# Substitutions in a nanobody against an antitoxin domain

A tyrosine near the target's C-terminus sits at the heart of this site, surrounded in the model by nanobody loop and framework residues. The target is an antitoxin Xre/MbcA/ParS-like toxin-binding domain-containing protein from Gammaproteobacteria. All structures and changes in binding are computed, and none has been checked by experiment.

Target sequence: MDKTLETILCSRYPKLLPAQGHGCLQLFGFECQDGWFGLIYAACDLIQQHIDHTGSEQAIASQIKEKFGGLRFYHHGGDDYVAAVVDLVEQLSESVCELCGAPGCIHERNGWLSARCQHHEKCSETSPPDSSARLRQGESLTQVLEAALALFALNSTQTSRWLVSPARAFGMKSPVEQLQEHNGFHDVMTLIGRIEYGVLR

Starting nanobody: EVQLVESGGGLVQPGGSLTLSCAASGFTYSPPLMAWYRQAPGKKRELVAGIFSNGFPTYMDSVKGRFTISRDNAKNSVYLQMNSLRAEDTAVYYCATRSYRGGTSYAVWGQGTLVTVSS

Folding the sequences together gives this model.
Amino acid sequence: MDKTLETILCSRYPKLLPAQGHGCLQLFGFECQDGWFGLIYAACDLIQQHIDHTGSEQAIASQIKEKFGGLRFYHHGGDDYVAAVVDLVEQLSESVCELCGAPGCIHERNGWLSARCQHHEKCSETSPPDSSARLRQGESLTQVLEAALALFALNSTQTSRWLVSPARAFGMKSPVEQLQEHNGFHDVMTLIGRIEYGVLR
Amino acid sequence: EVQLVESGGGLVQPGGSLTLSCAASGFTYSPPLMAWYRQAPGKKRELVAGIFSNGFPTYMDSVKGRFTISRDNAKNSVYLQMNSLRAEDTAVYYCATRSYRGGTSYAVWGQGTLVTVSS
């Protein structure tokens, strides 16, 4: 990942992403492309907010990398909430372009699996990182993932499937696809609210 | 044990204002959403307003522009500011949220607070 983006994550989440040590995270940094910054940011933010609020065991990331086209977020410590957040972003990463963060899917190319959008399935060219745009995406994902995970009672697989499945409310776009649209954050949060407040009883 | 305690109900004249408060306790996790429901005599319980932990609100149409929901995550509290009250707003108001137990979610309700709008 770009060093500027890695510095943002490590400076914001120093307890979860410690600068000191001899593990893979300290030696190699983030062994994935910039497109997953939003997912990693959301995972870190949700995990650290949870630990700070509850006083639960501090999670510590040991390695963050791409493997078989998906994100792997290895950690020590944490609780079932931390595990659910990690599982969610790992599953979602297979539907998020590793290069740019747009909606995508797993592609096989020359025996290698990778998560790519339509544009990047045949083109590896990337724009220079826009840290402000990456942060806005991460902040939106943090809020949407928190709300969606709660909707499915911390079931990461059900949450991930819902986030990537066509929704009638979005003209058969998935929630992740709708997030790319103008007012997409508002639209997705509104839908989660309608489902959630309709099942409160 | 998870508990919700409402306060701030009372008698008010039409056009008046009230603020309802709901304090949550006994949660292992901060509630990701909190909501106000109301039940008028002979009516079904209905959503009035809801709010996510990030402050994103939802309102029923008849209260938009008159009611404002807010929350204080540090206190696990939610507030409903009710302005321009009408006789049709007379109801028992309930605070509600979801909690989690063993991977299963369940609804938690307060006991309710009565709001009466009358001349």

Numbering is sequential along each chain and follows no antibody scheme. Residues numbered above 119 belong to the target, and lower numbers belong to the binder unless marked as the target's. CDR1, CDR2 and CDR3 are the binder's recognition loops. Each trial is compared with the parent sequence, meaning the best design so far.

## Trial 1: S30R/L33I/S53G/N54S

What happens when CDR1 and CDR2 change together?

Result: Predicted affinity rises. Ser30 rested against target His53, whereas Arg30 hydrogen-bonds to target Gln49 and forms a salt bridge with Glu146. Ile33 keeps leucine's contacts with Glu196 and Tyr197 and adds Leu200. Ser54 preserves the hydrogen bond to Gln143, but Gly53 gives up the one to Glu146, and Arg98 loses its packing against Glu196. The new charge pair and nonpolar contact may outweigh these losses. All four substitutions are carried forward.

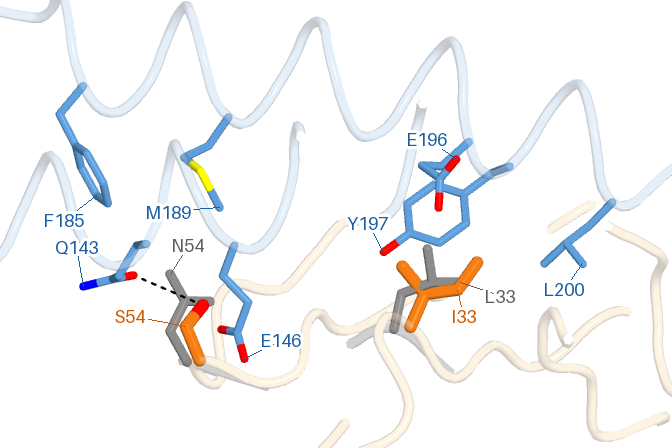
L33I and N54S near target Gln143, Tyr197 and Leu200, with old side chains gray, new ones orange and target residues blue. In every panel, a dashed line is a polar contact in that particular model; the discussion ignores those that don't recur across predictions.

## Trial 2: F56D/T58K

How does CDR2 respond to two charged side chains?

Result: The pair is predicted to be severely damaging, and no reliable complex emerges. In the parent sequence, Phe56 lies against Phe185, His186 and Met189, and Thr58 against Tyr197. Charged groups probably suit these largely nonpolar surfaces poorly. Neither substitution is kept.

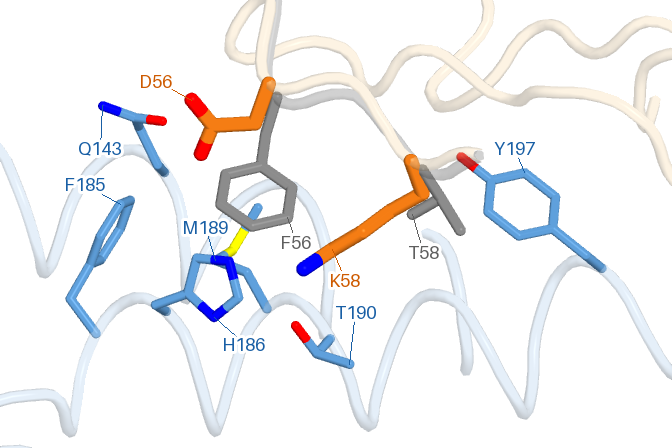
F56D/T58K laid onto the parent's pose, near target Phe185, His186, Met189 and Tyr197.

## Trial 3: G53S/S54G

What if the neighbouring glycine and serine in CDR2 trade places?

Result: The modelled interface improves. Ser53 regains the hydrogen bond to Glu146, while Gly54 loses the one to Gln143 and only grazes the target. A hydroxyl may be worth more beside the charged glutamate, or glycine may ease the loop's turn at 54. This variant becomes the parent sequence.

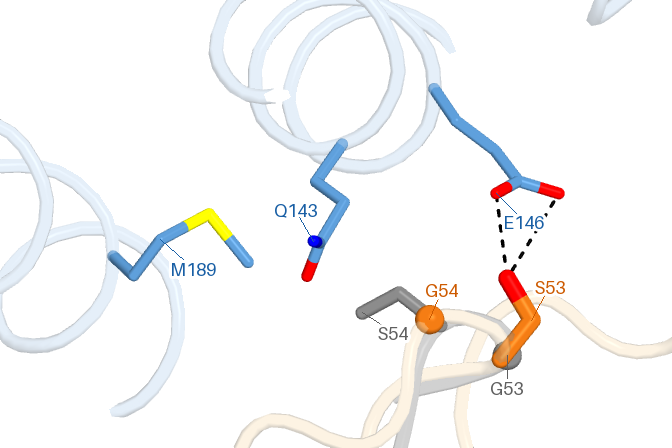
G53S/S54G beside target Gln143, Glu146 and Met189.

## Trial 4: G54L

What does a bulky nonpolar residue do at this CDR2 position?

Result: The variant is predicted to bind more weakly. Leu54 packs against Gln143, which glycine hardly reached, so added contact is not necessarily a gain. Leucine may be a poor partner for the polar amide, or may strain the loop. Gly54 stays.

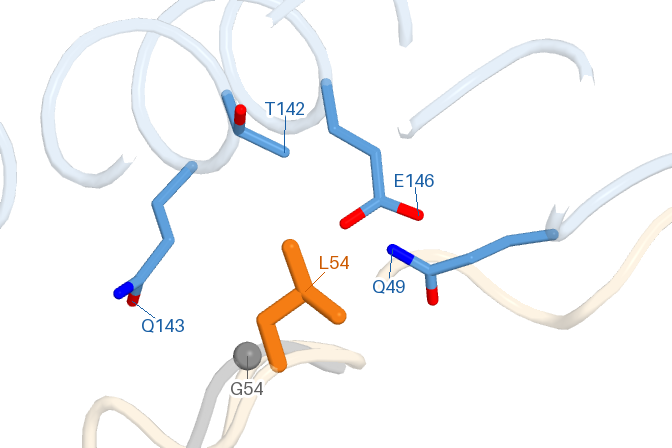
G54L near target Thr142, Gln143 and Glu146.

## Trial 5: R98Y

How does tyrosine compare with arginine at the base of CDR3?

Result: Predicted affinity falls. Arg98 formed a salt bridge with Glu196 and a hydrogen bond to the Leu151 backbone. Tyr98 still packs against Glu196 and Leu200, bonds to their backbones and reaches Val199, but Tyr100 loses its bond to the Ala150 backbone. The neutral contacts apparently fail to replace the charge pair, and Arg98 is retained.

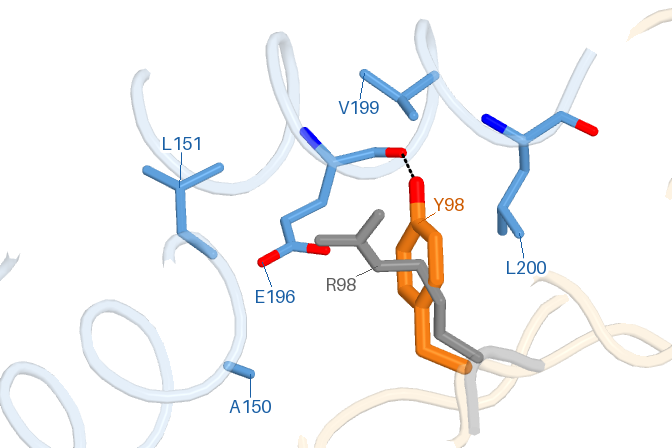
R98Y among target Leu151, Glu196, Val199 and Leu200.

## Trial 6: F52Y/F56N

What follows when both CDR2 phenylalanines become more polar?

Result: Predicted binding drops sharply, leaving no dependable pose. In the parent sequence, Phe52 sits among Ala147, Met189, Ile192 and Gly193, with Phe56 covering the adjoining patch. Burying a hydroxyl or removing a ring could each be costly, and the trial cannot separate them. Both phenylalanines stay.

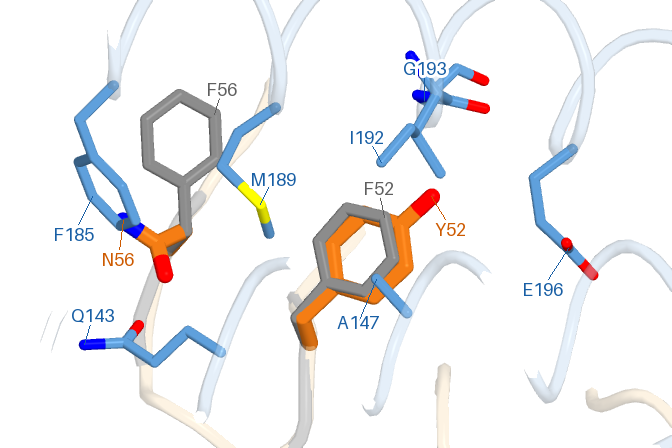
F52Y/F56N with target Ala147, Phe185, Met189 and Ile192.

## Trial 7: G50V

What is the effect of a branched side chain at the start of CDR2?

Result: This substitution alone is predicted to be highly damaging, and the binder cannot be placed with confidence. Gly50 only brushes Tyr197, but nearby Ala35, Leu47 and Thr58 all pack against that tyrosine. Glycine probably leaves space that the ring needs, and it is kept.

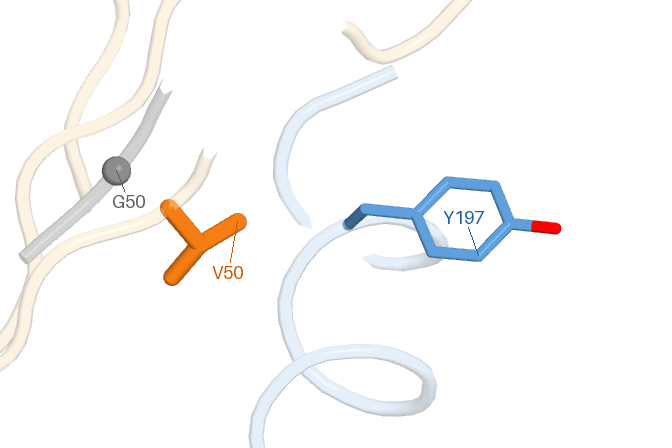
G50V next to target Tyr197.

## Trial 8: I33P/F52L/S53G/G54S

How do proline in CDR1 and a reworked CDR2 fare?

Result: The set is predicted to be tolerated, with essentially no change. Pro33 keeps Glu196 but exchanges Tyr197 and Leu200 for Ala150. Leu52 retains only Met189 from phenylalanine's packing, while its backbone bonds to Tyr197. Gly53 loses the Glu146 hydrogen bond, and Ser54 bonds to both Gln143 and Glu146. Elsewhere, Arg98 gains Val199, while contacts with target His53 are lost. Gains and losses seem to cancel, and the parent sequence stands.

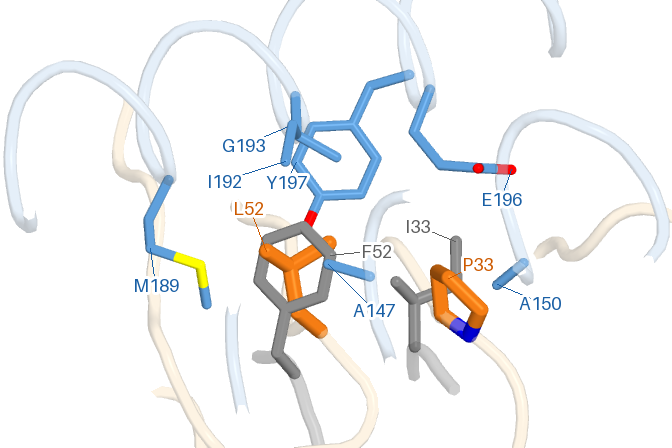
I33P and F52L near target Ala150, Met189, Glu196 and Tyr197.

## Trial 9: G54P/T58V

What do proline and valine bring to CDR2?

Result: The modelled interface deteriorates markedly. Pro54 gains packing against Gln143, and Val58 meets Tyr197 as threonine did. Farther away, Tyr29 loses Leu154, Ile33 loses Leu200, and Asn76 loses its hydrogen bond to target His53. Proline's rigidity or the missing threonine hydroxyl may shift the binder, though the local contacts do not explain so large a fall. Neither is carried forward.

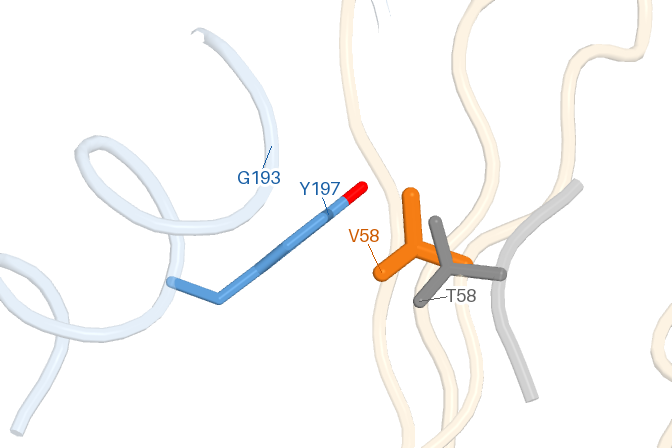
T58V beside target Gly193 and Tyr197.

## Trial 10: G102P

What happens when proline replaces a glycine in CDR3?

Result: The variant is predicted to bind more tightly. Gly102 had no lasting contact, whereas Pro102 rests on Leu154. Tyr100 also reaches Leu154, and Gly103 forms a backbone-to-backbone hydrogen bond with Ala153. Hydrogen bonds are lost from Asn76 to target His53, Arg98 to Leu151 and Tyr100 to Ala150. Proline plausibly compensates by adding nonpolar surface and steadying CDR3 against this target loop. G102P joins the parent sequence.

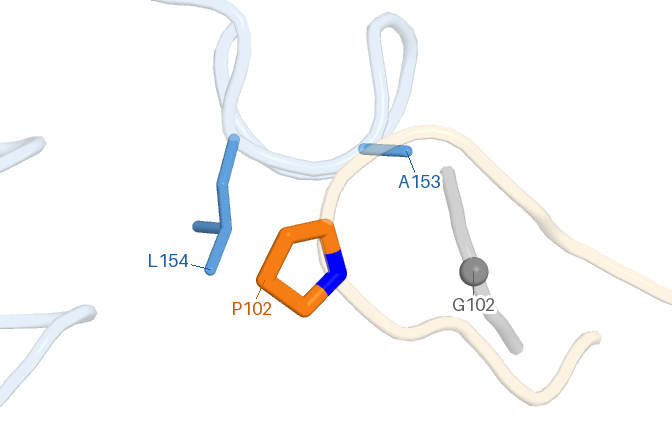
G102P near target Ala153 and Leu154, with the old binder laid onto the new pose.

## Trial 11: R30G/G50E

What comes of removing a CDR1 charge and adding one in CDR2?

Result: Predicted affinity falls steeply, and the binder adopts a different pose. The bond from Arg30 to target Gln49 disappears, and Gly30 skims Glu196. Position 50 leaves Tyr197 to lie loosely by target His50 and Thr54. Crowding at 50 would agree with G50V, although losing arginine may contribute. The parent sequence is unchanged.

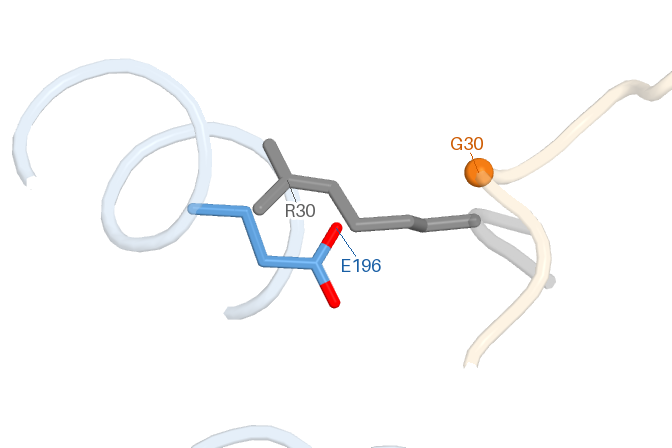
R30G and target Glu196, with the old binder laid onto the new pose.

## Trial 12: R98I/R101L/G103A/A107V

How does a more hydrophobic CDR3 perform?

Result: It is predicted to bind far more weakly. Ile98 touches Glu196 and Leu200 but cannot make arginine's salt bridge or its current hydrogen bond to the Ala150 backbone. Leu101 and Ala103 make no stable contact, the backbone bond to Ala153 is gone, and Pro102 leaves Leu154. Closer packing of Val107 on Leu200 seems too little compensation. The set is dropped.

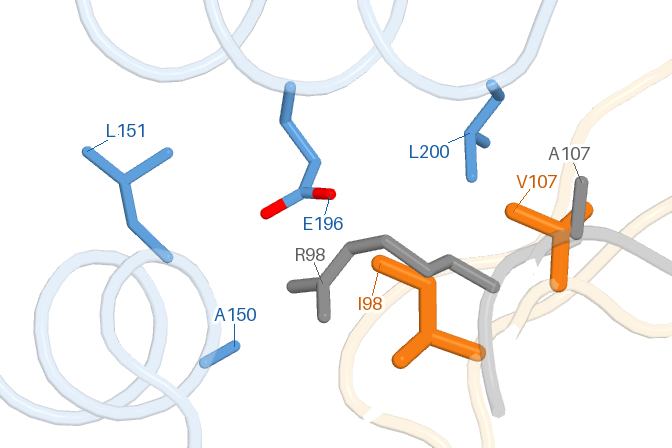
R98I and A107V near target Ala150, Glu196 and Leu200.

## Trial 13: R30Y/I33N/A35F/R98Y

What do three aromatic rings and an amide do across CDR1 and CDR3?

Result: The combination is predicted to be very damaging and yields no trustworthy pose. It removes the arginines that engaged target Gln49 and Glu196. It also makes position 33 polar and position 35 bulky, both beside Tyr197. Any of these could contribute, and none is kept.

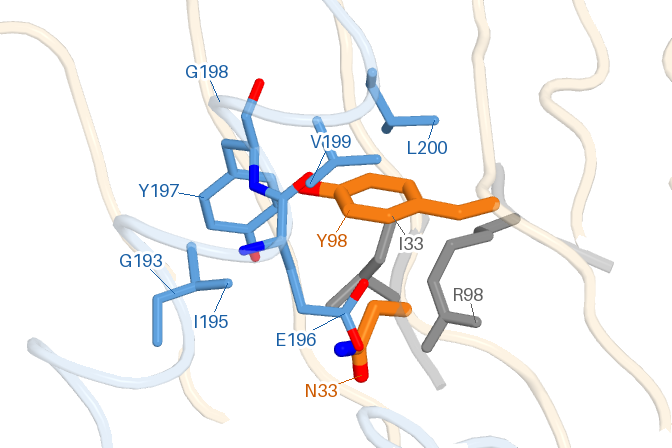
I33N and R98Y laid onto the parent's pose, near target Glu196, Tyr197 and Leu200.

## Trial 14: Y100F

Does the hydroxyl of this CDR3 tyrosine matter?

Result: Predicted affinity is about the same. Phe100 covers Ala150, Ala153 and Leu154 just as tyrosine does, suggesting that the ring does the work. The parent sequence keeps Tyr100.

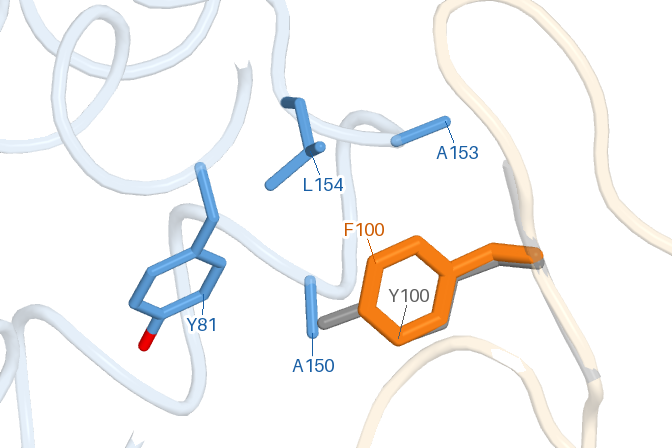
Y100F with target Ala150, Ala153 and Leu154.

## Trial 15: I33P/G54S/R101E/T104E

What if two CDR3 glutamates accompany substitutions in the other loops?

Result: The modelled interface deteriorates. Pro33 again trades Tyr197 and Leu200 for Ala150, which Pro32 loses. Ser54 bonds to Gln143, and Arg30, Pro31 and Phe56 gain packing. Like their predecessors, Glu101 and Glu104 scarcely reach Ala153. The lost isoleucine packing or added negative charge may matter, but the contacts single out no cause. The variant is set aside.

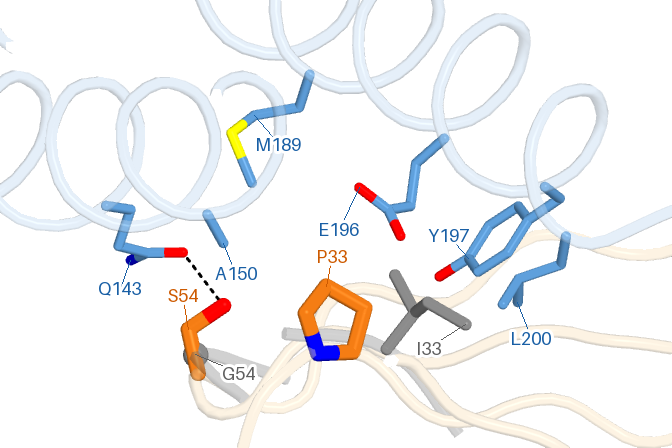
I33P and G54S near target Gln143, Ala150, Tyr197 and Leu200.

## Trial 16: Y100H/A107Y

How does CDR3 respond to a smaller ring at 100 and a new ring at 107?

Result: The pair is predicted to be damaging. His100 keeps Ala150 but loses Ala153 and Leu154. Tyr107 finds no steady partner, where alanine lightly touched Leu200. The more polar histidine probably covers the nonpolar patch less well, though its effect is not isolated. Neither substitution is adopted.

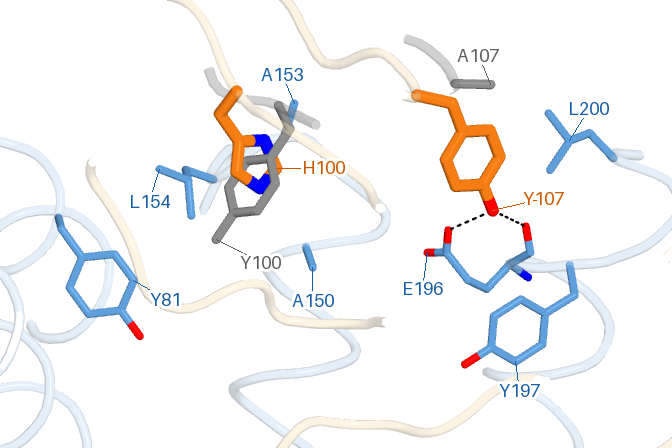
Y100H/A107Y near target Ala150, Ala153, Leu154 and Leu200.

## The overall best design: S30R/L33I/N54G/G102P

The best design comes from trial 10 and is predicted to bind much more tightly than the start.

Final sequence: EVQLVESGGGLVQPGGSLTLSCAASGFTYRPPIMAWYRQAPGKKRELVAGIFSGGFPTYMDSVKGRFTISRDNAKNSVYLQMNSLRAEDTAVYYCATRSYRPGTSYAVWGQGTLVTVSS

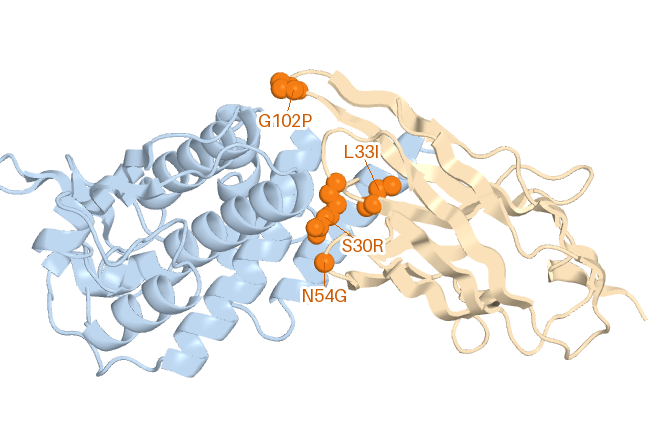
The whole final complex, with the target pale blue, the binder pale orange and side chains that differ from the start as orange spheres.

## What this target wants from a binder

The predictions favor a close fit around target Tyr197, built from Ile33, Ala35, Leu47 and Thr58, with hydrogen bonds from Tyr37 and the Ile51 backbone. Glycine at 50 appears to leave the necessary room. Beside Met189, they favor nonpolar side chains at 52 and 56, with phenylalanine at both in the best design and Leu52 tolerated in one combination.

The preferred polar contacts pair Arg98 with Glu196, Ser53 with Glu146 and Arg30 with target Gln49, although only Arg98 is tested alone. Position 54 does best when small and flexible. Along Ala150, Ala153 and Leu154, the models favor tyrosine or phenylalanine at 100, proline at 102 and a backbone bond from Gly103.

The predictions argue against bulk at 50, leucine at 54, polar replacements for Phe56 and loss of the positive charge at 98. Extra contact alone does not reliably raise predicted affinity.